# Antibody Fv against a Fusobacterium XRE family transcriptional regulator

The binder covered the N-terminal loop and an adjoining helical surface of this XRE family regulator, where nonpolar side chains lay among charged ones. All structures and binding effects described here were computed, and none was measured.

Target sequence: MKIGIQEYLENLFSSVDEIVDKKGVPIESFAKVGGLNVGTLKNKRFLWKQGQLPRKSTLLKIERAINFFTQN

Starting Fv: VH: EVQLVESGGGLVQPGGSLRLSCAASGFVFNLYTIHWVRQAPGKGLEWVAGIQVPKGDTYYADSVKGRFTISADTSKNTAYLQMNSLRAEDTAVYYCARSDYYDNLALAYWGQGTLVTVSS VL: DIQMTQSPSSLSASVGDRVTITCRASQFDPKLEVAWYQQKPGKAPKLLIYGTSNLESGVPSRFSGSGSGTDFTLTISSLQPEDFATYYCQQTEDYPLTFGQGTKVEIK

Computed backbone of the complex, before any changes:
């Protein structure tokens, strides 16, 4: 079975929530590291968590930020 | 950027055991499925096992079921293949691979492989 | 389990030739998708095509894939010197993700 887009988004944004909400990394810092537009992240994060699909390039930028803040 | 590095191959006698490691970097490990694919000398590719890292679901080829166990340690970004009751026909280069993306199971990223030789 | 049978097992071709490799599934499945890989001696396989017909990033446009159900095809429209290799199909819909036995493309 493929992981599927909804499971991928849930896992992706669970990682974002851990970094931004629980560890307290400012969302501006998260966006900067990933190369994301801060306004876009702030405005769309909720919609993406509800299942609105970001572009693949946006997903890769989010992954880049997650990877940065979860290394060692 | 995406890297998969296999290790743990070597020479082992029939009936023996060996554990392979796949160290992953350059991507968020807990979002993907990791696979093992083997290739016997001069032969074709054989898919061996897969693990969906987020939930830990595992899948095996019939040829290895009951003998091999795939696992993952998210704290180390590493997948493992525990190989028990090894047979001569398990001799192969073992590749670690990752699916391209969430929307397909094609294997877009591969390591360089580690050789396992099962011989008396 | 779905078995994948490639044909031919090997072929000889000249630079510039159109090359067609086929892959047949042992069971009909309208959702079945196939990936195609290129492998050169001593190297890991390289993904060429995923989802039956989608070209992987960085792969030359002379490679194309098609098919559905049980019959799938990789085509190289004009063979280049760097295309002499072994090619594998793989069904990518259901576990186990079985490979075809391979097709060796050799210089004539």
């Amino acid at each position: 079975m493929k992981i599927g887009i909804q499971e991928y988004l849930e896992n992706l944004f669970s990682s974002v929530d851990e970094i931004v909400d629980k560890k307290g990394v400012p969302i501006e810092s998260f966006a900067k590291v990933g190369g994301l537009n801060v306004g876009t992240l702030k405005n769309k994060r909720f919609l993406w968590k509800q299942g609105q699909l970001p572009r693949k390039s946006t997903l890769l930028k989010i992954e880049r930020a997650i990877n940065f803040f979860t290394q060692n | 950027e995406v890297q998969l590095v296999e290790s743990g191959g070597g020479l082992v006698q029939p009936g023996g055991s060996l554990r392979l490691s796949c160290a992953a970097s350059g991507f968020v490990f807990n979002l993907y499925t990791i696979h093992w694919v083997r290739q016997a000398p001069g032969k074709g590719l054989e898919w061996v096992a897969g693990i969906q890292v987020p939930k830990g679901d595992t899948y095996y080829a019939d040829s290895v079921k009951g003998r091999f166990t795939i696992s993952a340690d998210t704290s180390k970004n590493t997948a493992y293949l525990q190989m028990n009751s090894l047979r001569a026909e398990d001799t192969a280069v073992y590749y670690c691979a990752r699916s391209d993306y969430y929307d397909n199971l094609a294997l877009a990223y591969w390591g360089q492989g580690t050789l396992v030789t099962v011989s008396s | 389990d779905i078995q994948m049978t490639q044909s031919p097992s090997s072929l000889s071709a000249s630079v510039g030739d159109r090359v067609t490799i086929t892959c047949r599934a042992s069971q009909f499945d309208p959702k079945l998708e196939v990936a195609w890989y290129q492998q050169k001696p001593g190297k890991a396989p390289k993904l060429l095509i995923y989802g039956t017909s989608n070209l992987e990033s960085g792969v030359p446009s002379r490679f194309s894939g098609s098919g559905s159900g049980t019959d799938f095809t990789l085509t190289i429209s004009s063979l280049q010197p760097e295309d002499f290799a072994t090619y594998y199909c793989q069904q990518t819909e259901d576990y186990p993700l079985t490979f075809g036995q391979g097709t060796k493309v050799e210089i004539k």

Binder residues are marked HC or LC and numbered sequentially along each chain; unmarked residues are the target's. Initially, CDR-H1 lay against the helices around E63, CDR-H2 touched M1, I3, E7 and N11, and CDR-H3 reached from K2 to K56 and L59. The LC met M1 and K2. Each trial modified the best design so far, the incumbent.

## The helical face under CDR-H3 and CDR-H1

With HC Y101E/Y102G installed in trial 1, the Fv was predicted to be a far inferior binder. HC Y101 had rested against K56 and L59, and HC Y102 against I5 and Y8. The variant could not be placed reliably, but losing both rings probably cost more than a glutamate near K56 could repay.

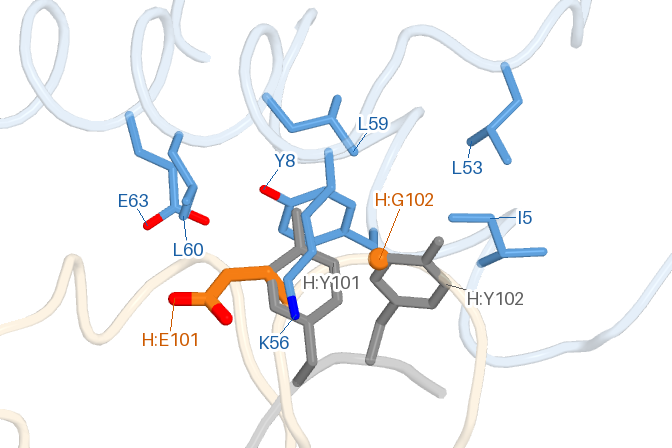
HC Y101E/Y102G near I5, Y8, K56 and L59, with old side chains gray, new ones orange and target residues blue. Here and below, any dashes link polar atoms that lie close in one sampled model; the description keeps to bonds found in a majority of the models.

In trial 2, predicted affinity for HC V28E/Y32F/L105F fell sharply, with no dependable pose. The substitutions put an acid where HC V28 had touched E63 and I66, removed the hydroxyl from HC Y32, which had hydrogen-bonded to E63, and enlarged HC L105 beside K2. Any of these may have hurt.

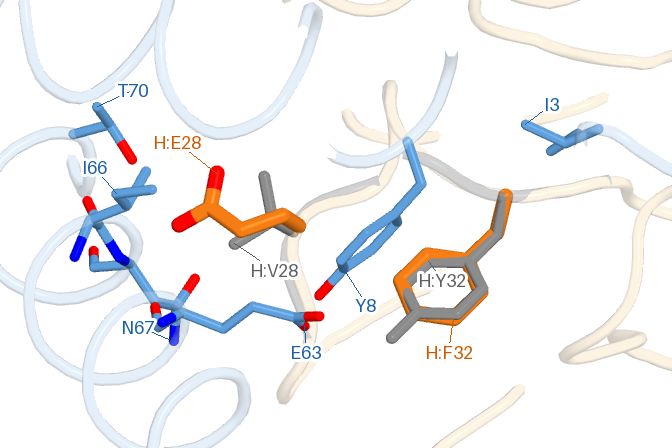
HC V28E/Y32F overlaid on the earlier pose, near Y8, E63 and I66.

Upon HC F27H/V28K in trial 3, the modelled complex formed far less readily, and its geometry was uncertain. HC F27 had only grazed N67. Lysine might have complemented E63, so the result hinted that valine's compact shape, or the phenylalanine's support of the loop, mattered more than charge.

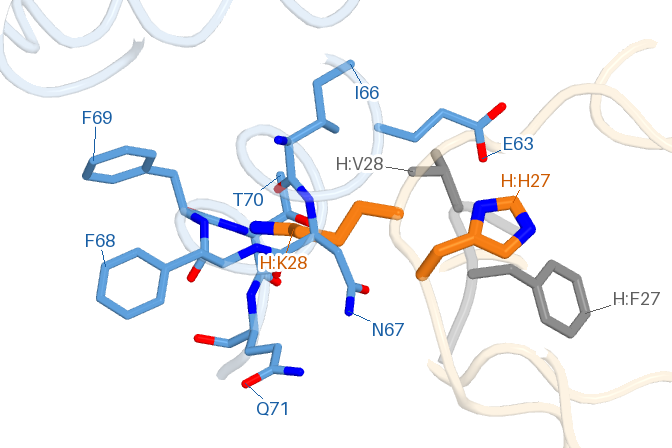
HC F27H/V28K overlaid on the earlier pose, near E63, I66 and N67.

## The N-terminal loop and its surroundings

The HC G26W/N104D variant of trial 4, modelled with the target, appeared a much stronger binder and became the incumbent. HC N104 had merely brushed K2, whereas HC D104 lay against K2 and I3 and hydrogen-bonded to the I3 backbone through both main chain and side chain. HC W26 made no steady contact, making the aspartate the likelier contributor, though it was not tested alone. Elsewhere, HC K55 gained a salt bridge to E7 and LC E33 lost its bridge to K2.

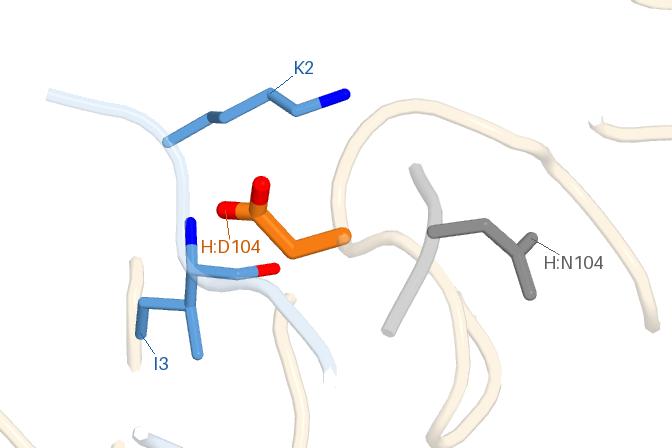
HC N104D beside K2 and I3, with the old binder overlaid on the new pose.

For HC T33L/Y101T/D104T in trial 5, computed binding strength shrank greatly, and no trustworthy pose emerged. Threonines replaced both the ring lying on Y8, K56 and L59 and the aspartate holding I3, plausibly weakening both sites. HC T33 had scarcely reached I3.

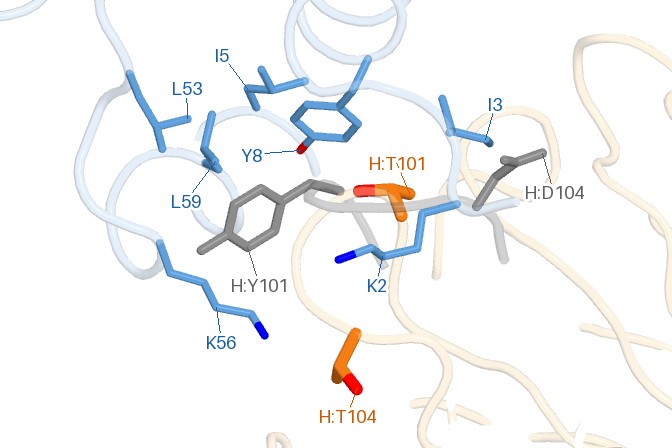
HC Y101T/D104T among K2, I3, Y8, K56 and L59.

Carrying HC Q52F/Y101F in trial 6, the binder formed a weaker predicted interaction than the incumbent. HC F101 kept the tyrosine's contacts with Y8, K56 and L59. HC F52 touched I3 and E7 but could not reproduce glutamine's hydrogen bond to the M1 backbone, and HC Y59 lost its bond there too. A looser hold on the terminus was the likely cost.

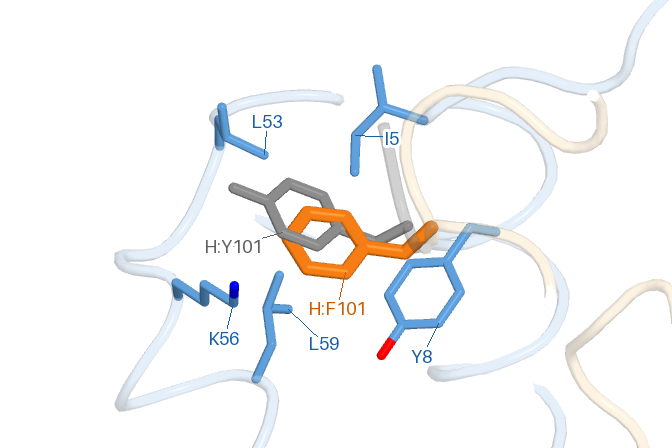
HC Y101F beside Y8, K56 and L59.

## Around E63, Y8 and K56

With HC Y32R/D100T installed in trial 7, the Fv was expected to bind far less well. HC Y32 had contacted Y8 and hydrogen-bonded to E63, while HC D100 had formed a salt bridge with K56. The new contacts were unresolved, but threonine could not keep that bridge, and arginine may have replaced the ring poorly.

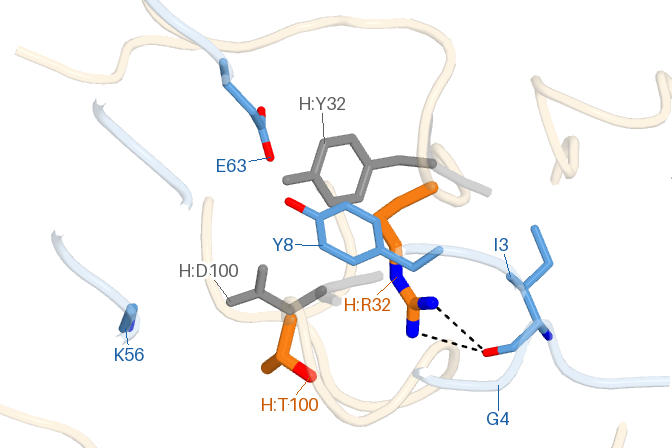
HC Y32R/D100T near Y8, K56 and E63.

In trial 8, predicted affinity for HC V28D/Y32D dropped steeply, leaving no credible pose. Both original residues had packed against E63 and hydrogen-bonded to it, the valine through its backbone. Aspartates would be expected to repel that glutamate and give up nonpolar contact with Y8 and I66.

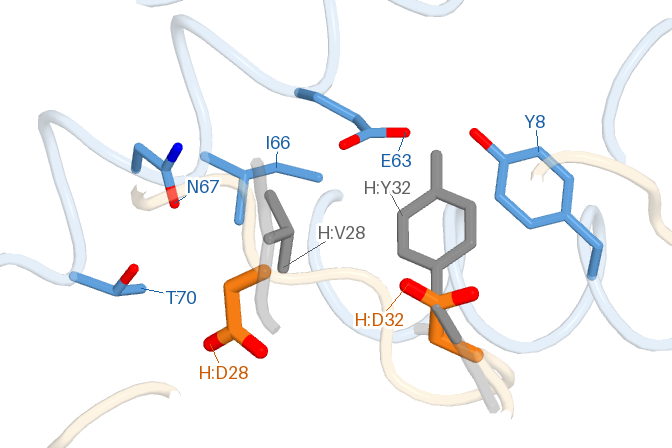
HC V28D/Y32D overlaid on the earlier pose, near Y8, E63 and I66.

Upon HC L31F/Y101F in trial 9, the modelled complex formed more readily, and the variant became the incumbent. HC F31 kept leucine's contacts with Y8, N11, L12 and E63 and extended to S15 and I66. HC F101 added I5, although HC D100 lost its bridge to K56. Since trial 6 shared HC Y101F, the differing outcomes pointed to the accompanying substitutions, with HC F31 perhaps covering the helical surface more fully.

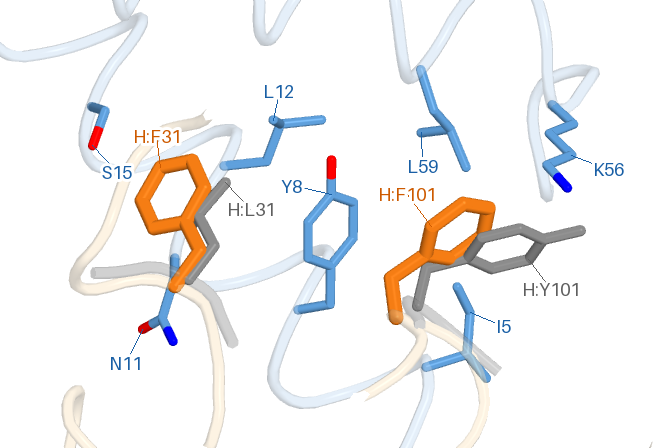
HC L31F/Y101F among I5, Y8, N11, L12, S15 and K56.

The HC W26G/F101P variant of trial 10 seemed about equal as a binder when modelled, and was not kept. HC P101 gave up packing against I5 and L59 but gained a backbone hydrogen bond with I5, and the HC D100 bridge to K56 returned, possibly in compensation. Either residue at HC position 26 only skimmed N67, suggesting that tryptophan contributed little.

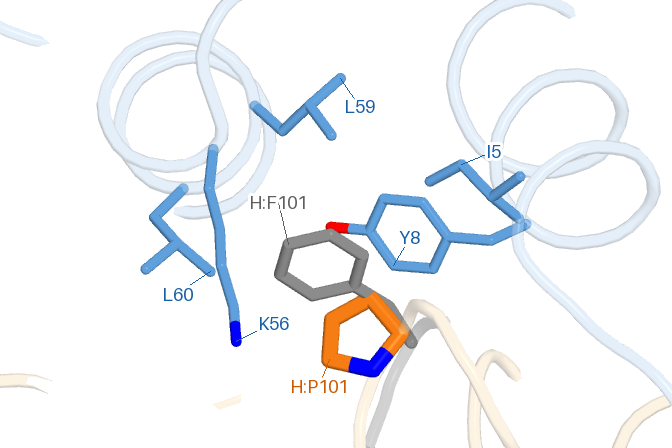
HC F101P beside I5, Y8, K56 and L59.

## Across the terminus and helices

For HC Q52M/D104F in trial 11, computed binding strength shrank markedly. HC M52 lost the hydrogen bond to M1 and hardly reached E7, while HC F104 lay on G4 instead of holding K2 and I3. HC L105 and LC Y95 also lost K2. Nonpolar side chains apparently suited this exposed backbone poorly.

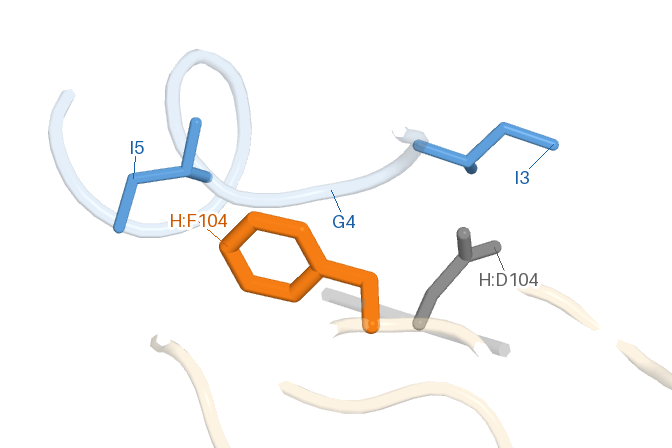
HC D104F near I3, G4 and I5, with the old binder overlaid on the new pose.

Carrying HC V28I/F31Y and LC T92L in trial 12, the binder made a far weaker predicted interaction than the incumbent. HC I28 still touched E63 but lost its backbone hydrogen bond there, along with I66 and N67. HC Y31 gained a hydrogen bond to S15 but also lost I66. LC L92 preserved the backbone bond to K2, so the contacts suggested that CDR-H1 had little tolerance for these small additions.

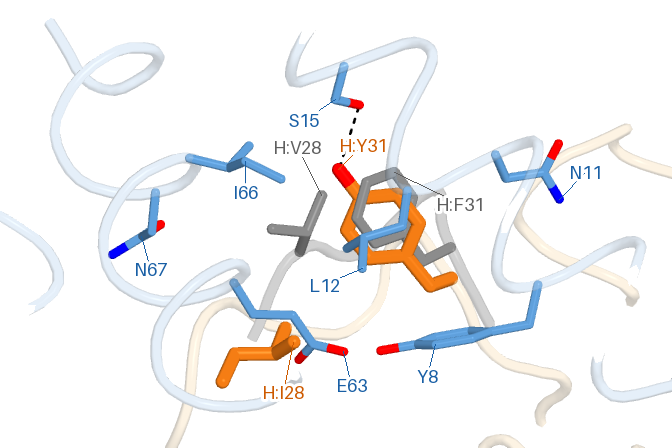
HC V28I/F31Y among Y8, S15, E63, I66 and N67.

With HC T33I/Y102L and LC Y95F installed in trial 13, the Fv was predicted to be a much poorer binder. Previously, HC T33 had grazed I3, HC Y102 had shared a backbone hydrogen bond with I5, and LC Y95 had touched K2. Without a reliable pose, the contacts did not explain the loss.

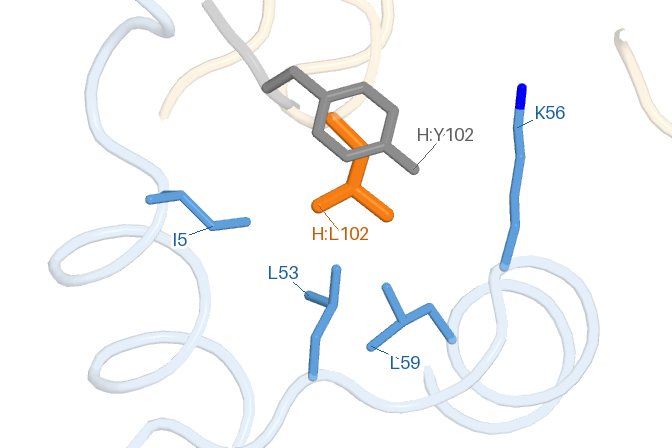
HC Y102L near I5, L53, K56 and L59.

In trial 14, predicted affinity for HC V28D/Y32D/Y102D went far down, and the binder's placement was uncertain. As in trial 8, acids replaced residues lying against E63, making repulsion a plausible cause. Any added effect of replacing HC Y102 beside I5 could not be separated.

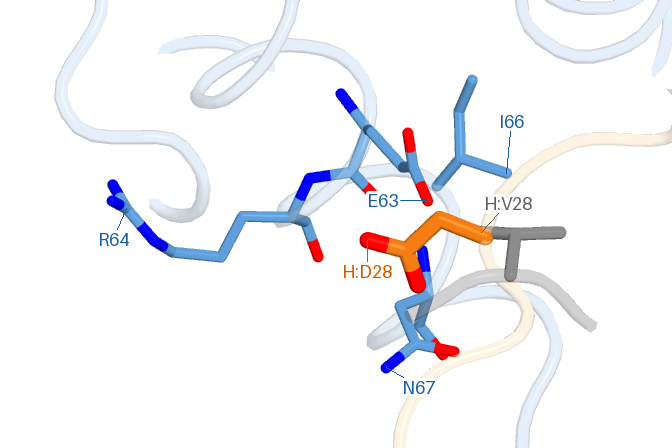
HC V28D overlaid on the earlier pose, near E63, I66 and N67.

Upon HC Y59L/S99G/F101L in trial 15, the modelled complex formed more readily, and the variant became the incumbent. HC L101 retained Y8 and K56 and exchanged packing on I5 and L59 for a backbone hydrogen bond with I5. Proline had done likewise without net gain, so that bond alone seemed an insufficient explanation. Neither HC L59 nor HC G99 contacted the target steadily, though they may have helped the loops settle.

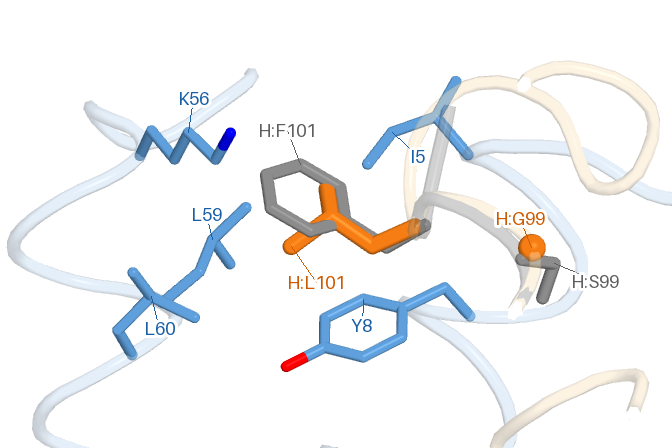
HC S99G/F101L near I5, Y8, K56 and L59.

## The whole interface

The best design came from trial 15 and was predicted to bind far better than the start. It carried HC G26W/L31F/Y59L/S99G/Y101L/N104D with an unchanged LC.

Final Fv: VH: EVQLVESGGGLVQPGGSLRLSCAASWFVFNFYTIHWVRQAPGKGLEWVAGIQVPKGDTLYADSVKGRFTISADTSKNTAYLQMNSLRAEDTAVYYCARGDLYDDLALAYWGQGTLVTVSS VL: DIQMTQSPSSLSASVGDRVTITCRASQFDPKLEVAWYQQKPGKAPKLLIYGTSNLESGVPSRFSGSGSGTDFTLTISSLQPEDFATYYCQQTEDYPLTFGQGTKVEIK

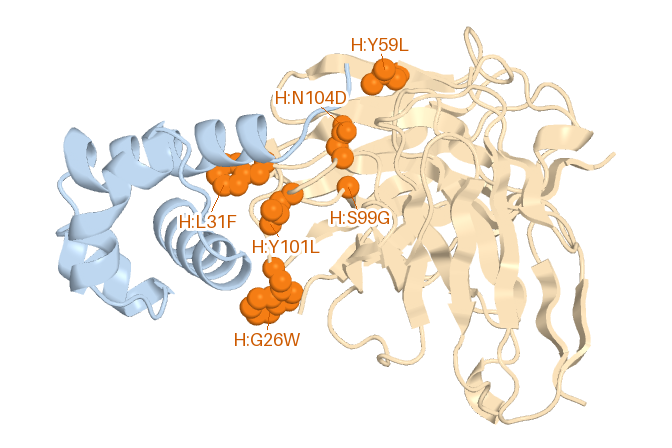
The final complex, with the target pale blue, the binder pale orange and side chains differing from the start as orange spheres.

Because substitutions always came in groups, preferences at single positions remained inferences. Along the N-terminal loop, the predictions favored side chains able to hydrogen-bond to backbone: HC Q52 for M1 and HC D104 for I3. HC D103, HC L105 and LC Y95 surrounded K2.

On the helices, they favored compact HC V28 beside E63 and I66, nonpolar aromatic HC F31 across Y8, L12 and I66, and HC Y32 bonded to E63. Near K56, the favored design kept acidic HC D100 and aromatic HC Y102, while HC position 101 accepted several nonpolar shapes. The predictions argued against charged residues at HC positions 28 and 32, against stripping both CDR-H3 rings together, and against nonpolar replacements for the side chains holding the terminal backbone.